An arginine on a loop of the target, an mRNA interferase, stands out at this site: the starting minibinder meets it with an acidic side chain, a hydrophobic one and a backbone hydrogen bond. All structures and binding effects described here come from computed models of the interface, and none has been measured.

Target sequence: MPKYRRGDIWLTNLDPVVGSEQGKTRPVVIIQNDVANEYSPVVIVAAITTAGGPKEYPTEVRVQAQEGGLKRDSVILLNQIRTIDKRRLIEHWGELTSQTMEKVDEALKISLGLVPI

Starting binder: EEPEYVTVTITAKNGNEVTVTFPADNFDFGPVVELDGKKYELVADERYGKLEVYVANAKTGREVDASDFDSLRVALNGDPDKPVSVSVYSNR

In silico complex, binder last:
């Protein structure tokens, strides 16, 4: 079984950071393709926060508690993406549903300017 | 290196209060407090590098109507004058 898969939630150390970068030890979701997940020393992740305001942003995806092993209702920040060494990954919590990953895909395309707006 | 914590006081419209202190990055289940028969879940976490504090429905982590209480007071590391963003989740 592959250890790292796209859509997996991992508790991860993101420090150090500067400014408005999402830091600290927190859950992330792996957004890297599964070929690279198998043999690359790095993964590409999006940070997850429990600090979600009422306003919905097109680069954010809301996830209910329990999905992917998340402890609280959370927000995936597709504009807080990073390439990190796999050694930053601490604990596997679970995986997101395919329905949630479809929303992640759309938010990621928007965040990266891959769709016309 | 200093651990961050928040102290939150919820004041009900009748003047009753509850105060709780918890870590400023509580991605685990946070404290649930009860005031006048209503249960509130308290969350503190960073969003774009800024600490936000909000109150959520304890069963769902969702909606607390701002009309359910009179005020929220927040202190970061015991200092009420440090800036902290305070939010109330709407039910969605």
């Amino acid at each position: 079984m592959p250890k790292y898969r796209r859509g997996d939630i991992w508790l991860t150390n993101l420090d150090p950071v500067v400014g408005s970068e999402q830091g600290k030890t927190r859950p992330v979701v792996i957004i890297q393709n599964d070929v690279a997940n198998e043999y690359s020393p790095v993964v590409i992740v999006a940070a997850i926060t429990t600090a979600g305001g009422p306003k919905e942003y097109p680069t954010e995806v809301r996830v209910q508690a329990q999905e992917g092993g998340l402890k609280r209702d959370s927000v995936i920040l597709l504009n807080q993406i990073r390439t990190i060494d796999k050694r930053r990954l601490i604990e596997h919590w679970g995986e997101l549903t395919s329905q949630t990953m479809e929303k992640v895909d759309e938010a990621l395309k928007i965040s990266l300017g891959l769709v016309p707006i | 290196e200093e651990p961050e914590y928040v102290t939150v006081t919820i004041t009900a419209k009748n003047g009753n209060e509850v105060t709780v202190t918890f870590p400023a990055d509580n991605f685990d289940f946070g404290p649930v407090v009860e005031l006048d028969g209503k249960k509130y879940e308290l969350v503190a976490d960073e969003r774009y590098g800024k600490l936000e504090v909000y109150v959520a429905n304890a069963k769902t982590g969702r909606e607390v109507d701002a009309s359910d209480f009179d005020s929220l007071r927040v202190a970061l590391n015991g200092d009420p004058d440090k800036p902290v963003s305070v939010s109330v989740y709407s039910n969605r």

The arginine is the target's Arg72. The binder's fourth strand runs from there past the target's Thr49, Thr50 and Ala51, while a binder loop lies against a hydrophobic patch at the target's Leu11, Pro27 and Trp93. Each variant is made from, and compared with, the best design so far, called the working design. Mutations are always in the binder.

## Variant 1: positions 27 and 47

Phe27 to Glu is paired with Arg47 to Glu. The loop phenylalanine rests on the target's hydrophobic patch, and the strand arginine touches the target's Ala51 and forms a salt bridge with its Glu60. The pair is computed to be unfavorable, and the variant cannot be placed reliably. Either a charge on the patch or an acid facing an acid could be responsible.

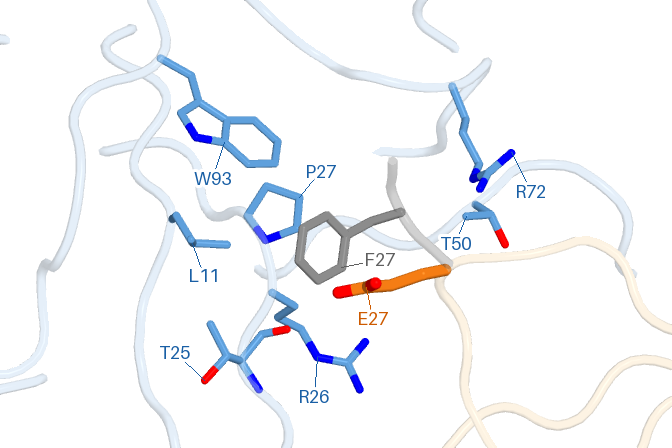
Phe27 to Glu near the target's Leu11, Pro27 and Trp93, with the old side chain gray, the new one orange and target residues blue. Throughout, dashed lines are the polar contacts of just the one model drawn; the text goes by what most predictions agree on, which may be fewer bonds.

## Variant 2: position 4

Glu4 to Tyr replaces a first-strand residue that only grazes the target's Lys24. The computed effect is neutral, so the starting binder stays. The tyrosine finds no lasting contact, suggesting that this position lies outside the useful interface.

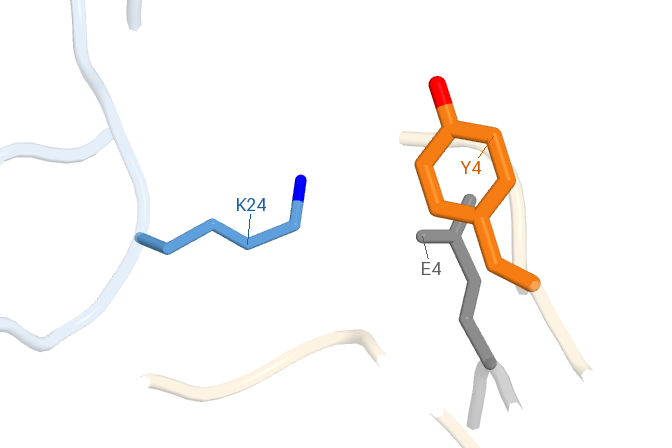
Glu4 to Tyr, with the target's Lys24.

## Variant 3: position 43

Val43 to Glu alters a fourth-strand residue lying against the target's Thr50 and Arg72. This is computed to be unfavorable, with no dependable binding pose. Although an arginine is nearby, the spot probably suits a compact nonpolar group better than a carboxylate that must shed water.

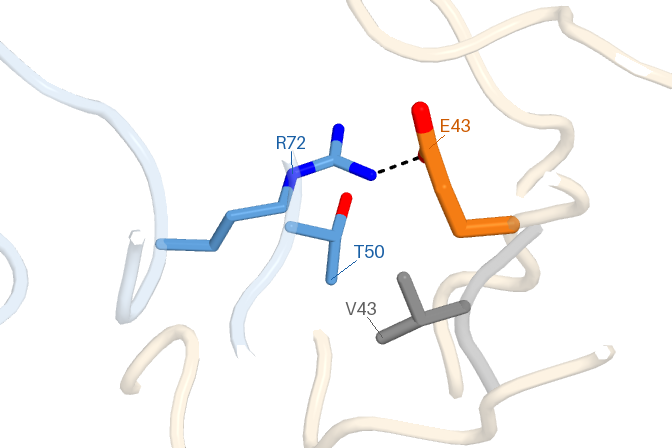
Val43 to Glu beside the target's Thr50 and Arg72.

## Variant 4: position 61

Gly61 to Ser adds a side chain to a loop that brushes the target's Asp73. The prediction is unfavorable and the pose uncertain. So faint a contact explains little, though the loop may need a backbone shape that glycine adopts more easily.

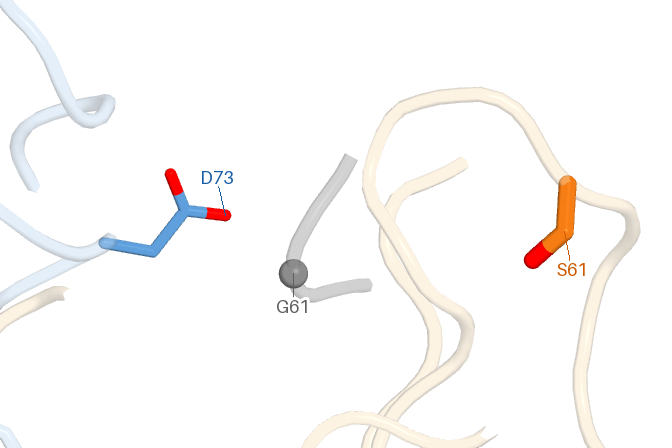
Gly61 to Ser, overlaid on the earlier pose, with the target's Asp73.

## Variant 5: position 42

Leu42 to Arg changes a fourth-strand residue at the very edge of the target's Arg72. It too is computed to be unfavorable, and no clear pose emerges. The contacts give no answer, but charge repulsion or a disturbed binder fold is possible.

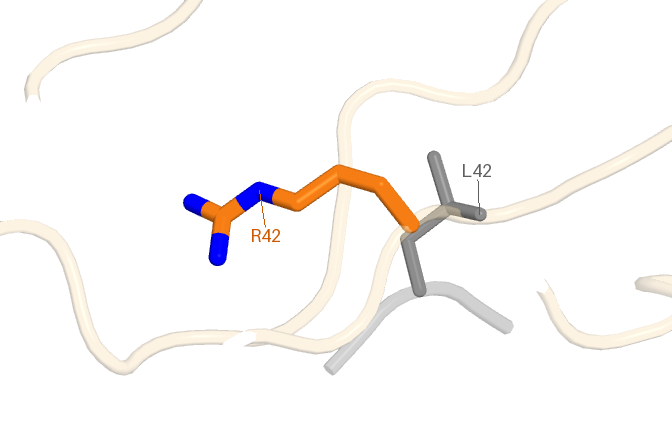
Leu42 to Arg, with no target residue close enough to draw.

## Variant 6: position 45

Asp45 to Tyr replaces a well-connected residue of the same strand. The aspartate forms a salt bridge with the target's Arg26, hydrogen-bonds to its Thr49 and Thr50, and touches its Ala51. The calculation finds the swap unfavorable and leaves the binder's placement in doubt. A bulky, uncharged ring probably cannot reproduce that close polar network.

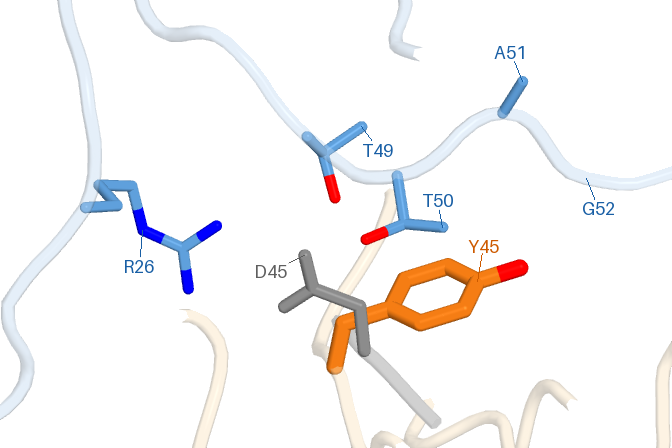
Asp45 to Tyr among the target's Arg26, Thr49, Thr50 and Ala51.

## Variant 7: position 46

Glu46 to Asn comes next. The glutamate pairs with the target's Lys24, while its backbone hydrogen-bonds to the target's Gln22 and Thr49. The result is computed to be unfavorable, without a trustworthy pose. Asparagine is a poorer strand former and may unsettle those backbone bonds.

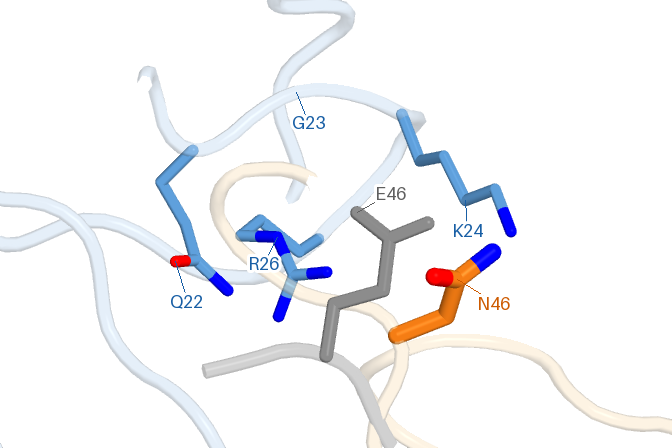
Glu46 to Asn, overlaid on the earlier pose, near the target's Gln22, Lys24 and Arg26.

## Variant 8: position 62

Arg62 to Val shortens a loop residue that hardly reaches the target's Asp73. The computed outcome is essentially unchanged, and the mutation is not kept. Valine makes no steady contact. The binder's Phe27 and Asp28 pick up the target's Ile48 and Lys71, respectively, to no evident benefit.

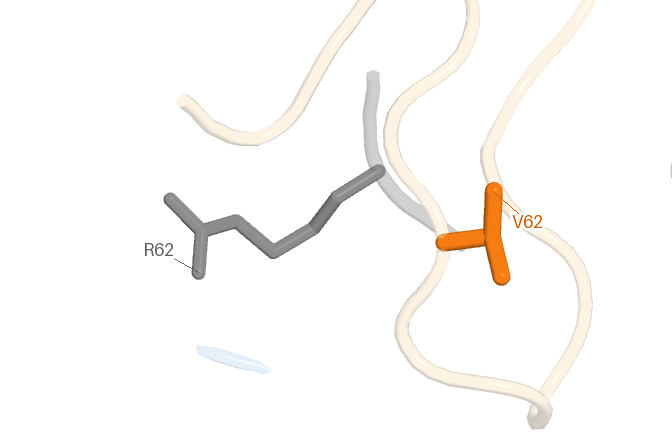
Arg62 to Val, with the old binder overlaid on the new pose and no target residue close enough to draw.

## Variant 9: position 63

Glu63 to Trp changes the neighboring loop residue, which has no stable contact with the target. This is computed to be favorable and becomes the working design. The tryptophan lies against the target's Gly52, Arg62, Asp73, Ser74 and Val75, hydrogen-bonds to the backbone of its Thr50, and reaches its Asp73 with a backbone bond. A broad ring with a hydrogen-bond donor appears to suit this previously unused, partly polar surface.

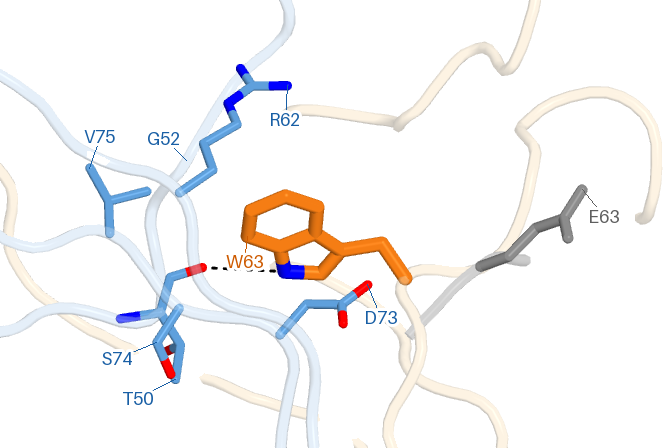
Glu63 to Trp, with the old binder overlaid on the new pose, among the target's Thr50, Gly52, Arg62, Asp73, Ser74 and Val75.

## Variant 10: positions 48 and 54

Tyr48 to Gln and Tyr54 to Gln are made together. Loop residue Tyr48 hydrogen-bonds to the target's Gln22 and Glu60 and touches its Asn79 and Gln80. On the fifth strand, Tyr54 covers the target's Thr50 through Gly53. The combination is computed to be favorable, and both mutations are kept.

Gln48 now touches the target's Tyr57 and hydrogen-bonds to its Glu60 and Asn79, while Gln54 retains contact with its Ala51 and Gly52. The binder's Arg47 and Glu52 gain hydrogen bonds to the backbone of the target's Gly53. Slimmer side chains may let that loop settle closer, though neither mutation can be credited alone.

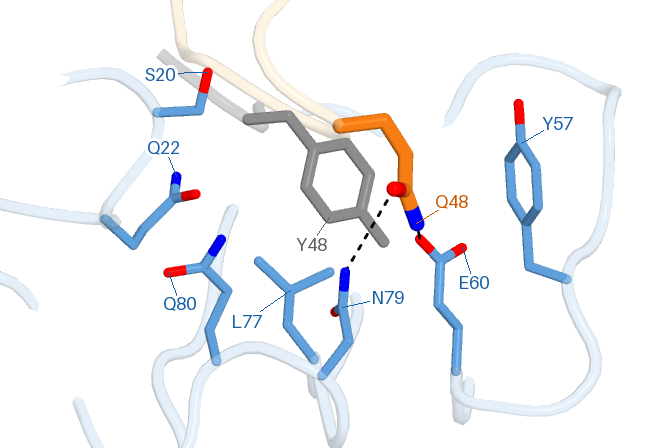
Tyr48 to Gln near the target's Gln22, Tyr57, Glu60, Asn79 and Gln80.

## Variant 11: positions 27 and 47

Phe27 to Trp accompanies Arg47 to Ser. Phe27 now sits on the target's Arg26 and Pro27. Arg47 pairs with the target's Glu60 and hydrogen-bonds to the backbone of its Gly53 and Lys55. Together the mutations are computed to be unfavorable. The tryptophan reaches further, to the target's Thr50 and Trp93, but the serine makes only glancing contacts, and the binder's Asp45 and Trp63 lose some packing. Losing the arginine's network plausibly outweighs the larger ring.

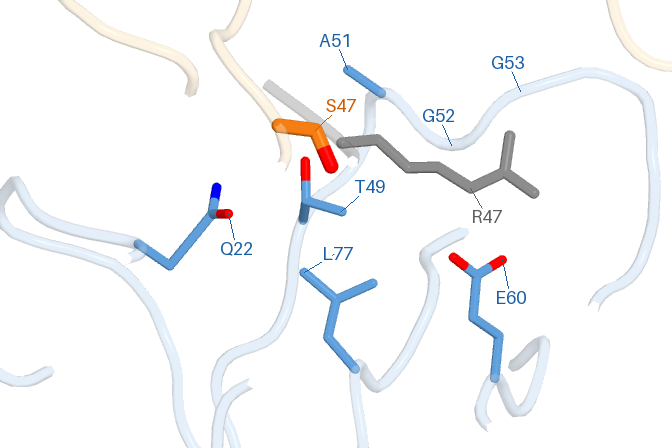
Arg47 to Ser near the target's Thr49, Ala51, Gly53 and Glu60.

## Variant 12: position 28

Asp28 to Tyr replaces a loop residue that only skims the target's Leu11, Thr25 and Arg72. The computed effect is favorable, and the tyrosine joins the working design. It packs against the target's Pro27, Thr49, Thr50, Lys71, Arg72 and Trp93, with a hydrogen bond to its Ser74 and a backbone bond to its Arg72. The binder's Phe29 also settles onto the target's Leu11 and Trp93. The gain likely comes from covering this surface while satisfying a polar group at its edge.

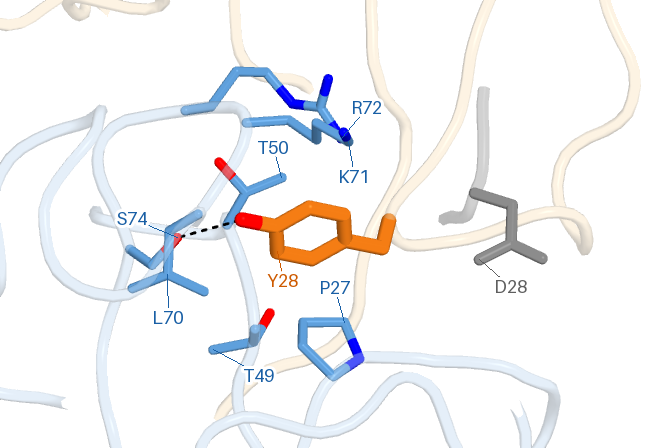
Asp28 to Tyr, with the old binder overlaid on the new pose, among the target's Pro27, Thr49, Thr50, Arg72 and Ser74.

## Variant 13: positions 28, 41 and 52

This variant combines Tyr28 to Phe, Glu41 to Leu and Glu52 to Ser. Tyr28 hydrogen-bonds to the target's Ser74, Glu41 pairs with its Arg72, and Glu52 bonds to the backbone of its Gly52 and Gly53. The set is computed to be strongly unfavorable, with no reliable pose. Each mutation removes or shortens a polar group in use, so the cause cannot be narrowed to one.

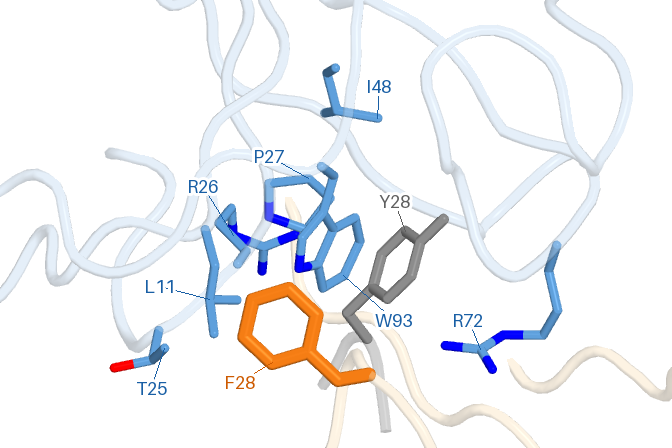
Tyr28 to Phe, overlaid on the earlier pose, near the target's Pro27, Ile48, Arg72 and Trp93.

## Variant 14: position 29

Phe29 to Thr shrinks the loop residue resting on the target's Leu11 and Trp93. The calculation rates this unfavorable. Threonine merely grazes the target's Arg72, and the binder's Tyr28 loses touch with the target's Lys71. A small polar side chain apparently leaves the hydrophobic patch uncovered.

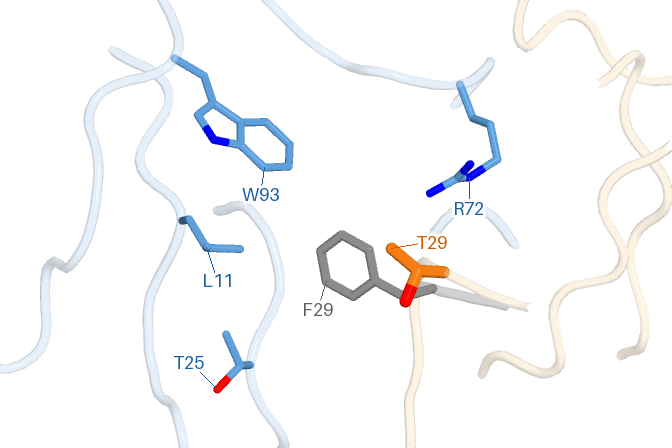
Phe29 to Thr near the target's Leu11, Arg72 and Trp93.

## Variant 15: positions 25, 52 and 62

Asp25 to Asn, Glu52 to Lys and Arg62 to Thr are combined. Asp25 lightly touches the target's Lys24, Glu52 bonds to the backbone of its Gly52 and Gly53, and the binder's Arg62 now forms a salt bridge with the target's Asp73. The computed effect is markedly unfavorable. Asn25 stays marginal, Lys52 bonds to the target's Thr50 instead, and Thr62 has no steady partner. The binder's Glu41, Val43 and Arg47 also lose packing, suggesting a wider shift that cannot be assigned to one mutation.

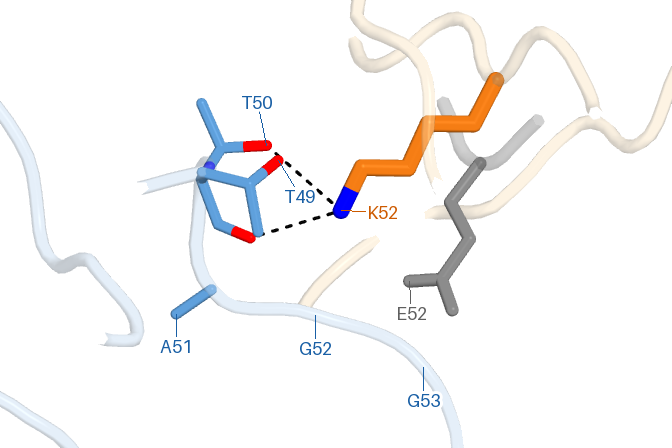
Glu52 to Lys beside the target's loop from Thr49 to Gly53.

## Variant 16: positions 45 and 54

Asp45 to Gln is made with Gln54 to Tyr. Asp45 still pairs with the target's Arg26, and Gln54 hydrogen-bonds to the backbone of its Gly52. This is computed to be highly unfavorable. Gln45 keeps hydrogen bonds to the target's Thr49 and Thr50 but lacks the salt bridge, Tyr54 only rests on the target's Gly52, and the binder's Glu46 loses its backbone bonds. Given variant 6, the aspartate is the likelier loss, though the tyrosine may contribute.

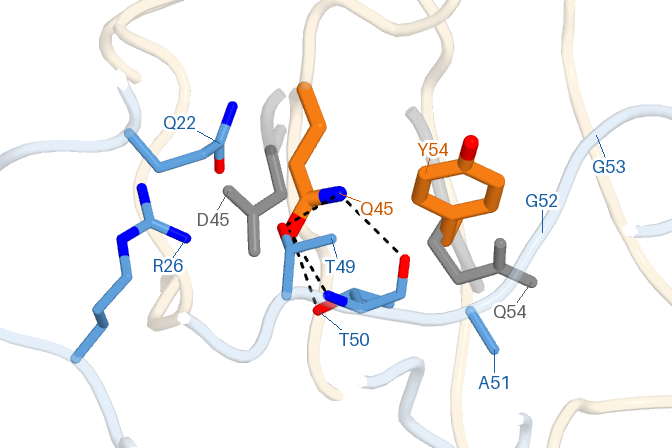
Asp45 to Gln and Gln54 to Tyr near the target's Arg26, Thr49, Thr50 and Gly52.

## Variant 17: positions 46, 68 and 78

Glu46 to Lys comes with Asp68 to Ala and Gly78 to Lys. Glu46 now engages the target's Gln22 and Thr49 only through its backbone, and the two loop residues have no stable target contact. The trio is computed to be favorable and is carried forward. Lys46 preserves the backbone bonds, while Ala68 and Lys78 still make no steady contact. The binder's Asp25 and Arg47 gain packing on the target's Lys24 and Glu60, respectively, but the contacts do not show which mutation helps or why.

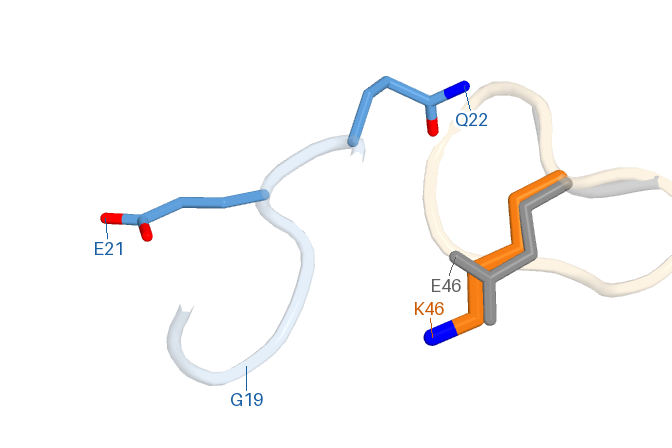
Glu46 to Lys near the target's Gly19, Glu21 and Gln22.

## Variant 18: position 46

Lys46 to Met changes the strand residue whose backbone bonds to the target's Gln22 and Thr49. The computed result is strongly unfavorable. Methionine holds no steady contact, the binder's Asp45 loses its bonds to the target's Arg26 and Thr49, and Val43 comes off the target's Thr50. The strand seems to be displaced, though the contacts do not explain why this side chain has that effect.

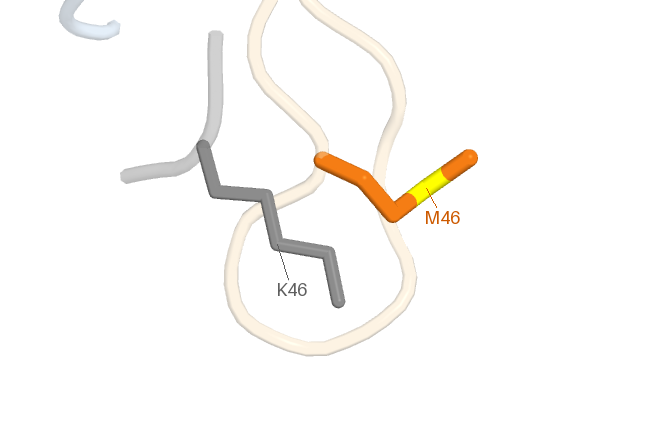
Lys46 to Met, with the old binder overlaid on the new pose and no target residue close enough to draw.

## The resulting design

Variant 17 is the best overall, with a confidently modelled interface and a far more favorable prediction than the starting binder. It carries Asp28 to Tyr, Glu46 to Lys, Tyr48 to Gln, Tyr54 to Gln, Glu63 to Trp, Asp68 to Ala and Gly78 to Lys.

Final binder: EEPEYVTVTITAKNGNEVTVTFPADNFYFGPVVELDGKKYELVADKRQGKLEVQVANAKTGRWVDASAFDSLRVALNKDPDKPVSVSVYSNR

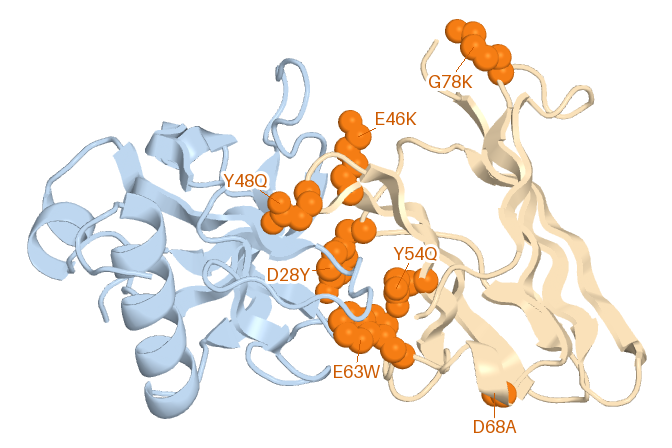
The whole final complex, with the target pale blue, the binder pale orange and side chains that differ from the start as orange spheres.

## What the target wants

The predictions favor aromatic binder residues around a polar strand. Tyr28 lies between the target's Pro27, Arg72 and Ser74, Phe29 covers its Leu11 and Trp93, and Trp63 spans its Thr50 and Asp73 through Val75. Along the strand, the models favor compact, nonpolar Val43, an aspartate at 45 for the target's Arg26, and intact backbone bonds at 46, where lysine or glutamate fits.

Arg47 facing the target's Glu60, Glu41 facing its Arg72, and Glu52 against its glycine loop appear worth keeping, although each was changed only in combination. The glutamines at 48 and 54 are likewise supported only as a pair.

The predictions argue against charge at 43, arginine at 42, replacing Asp45, asparagine or methionine at 46, a small polar residue at 29, and serine in place of Gly61.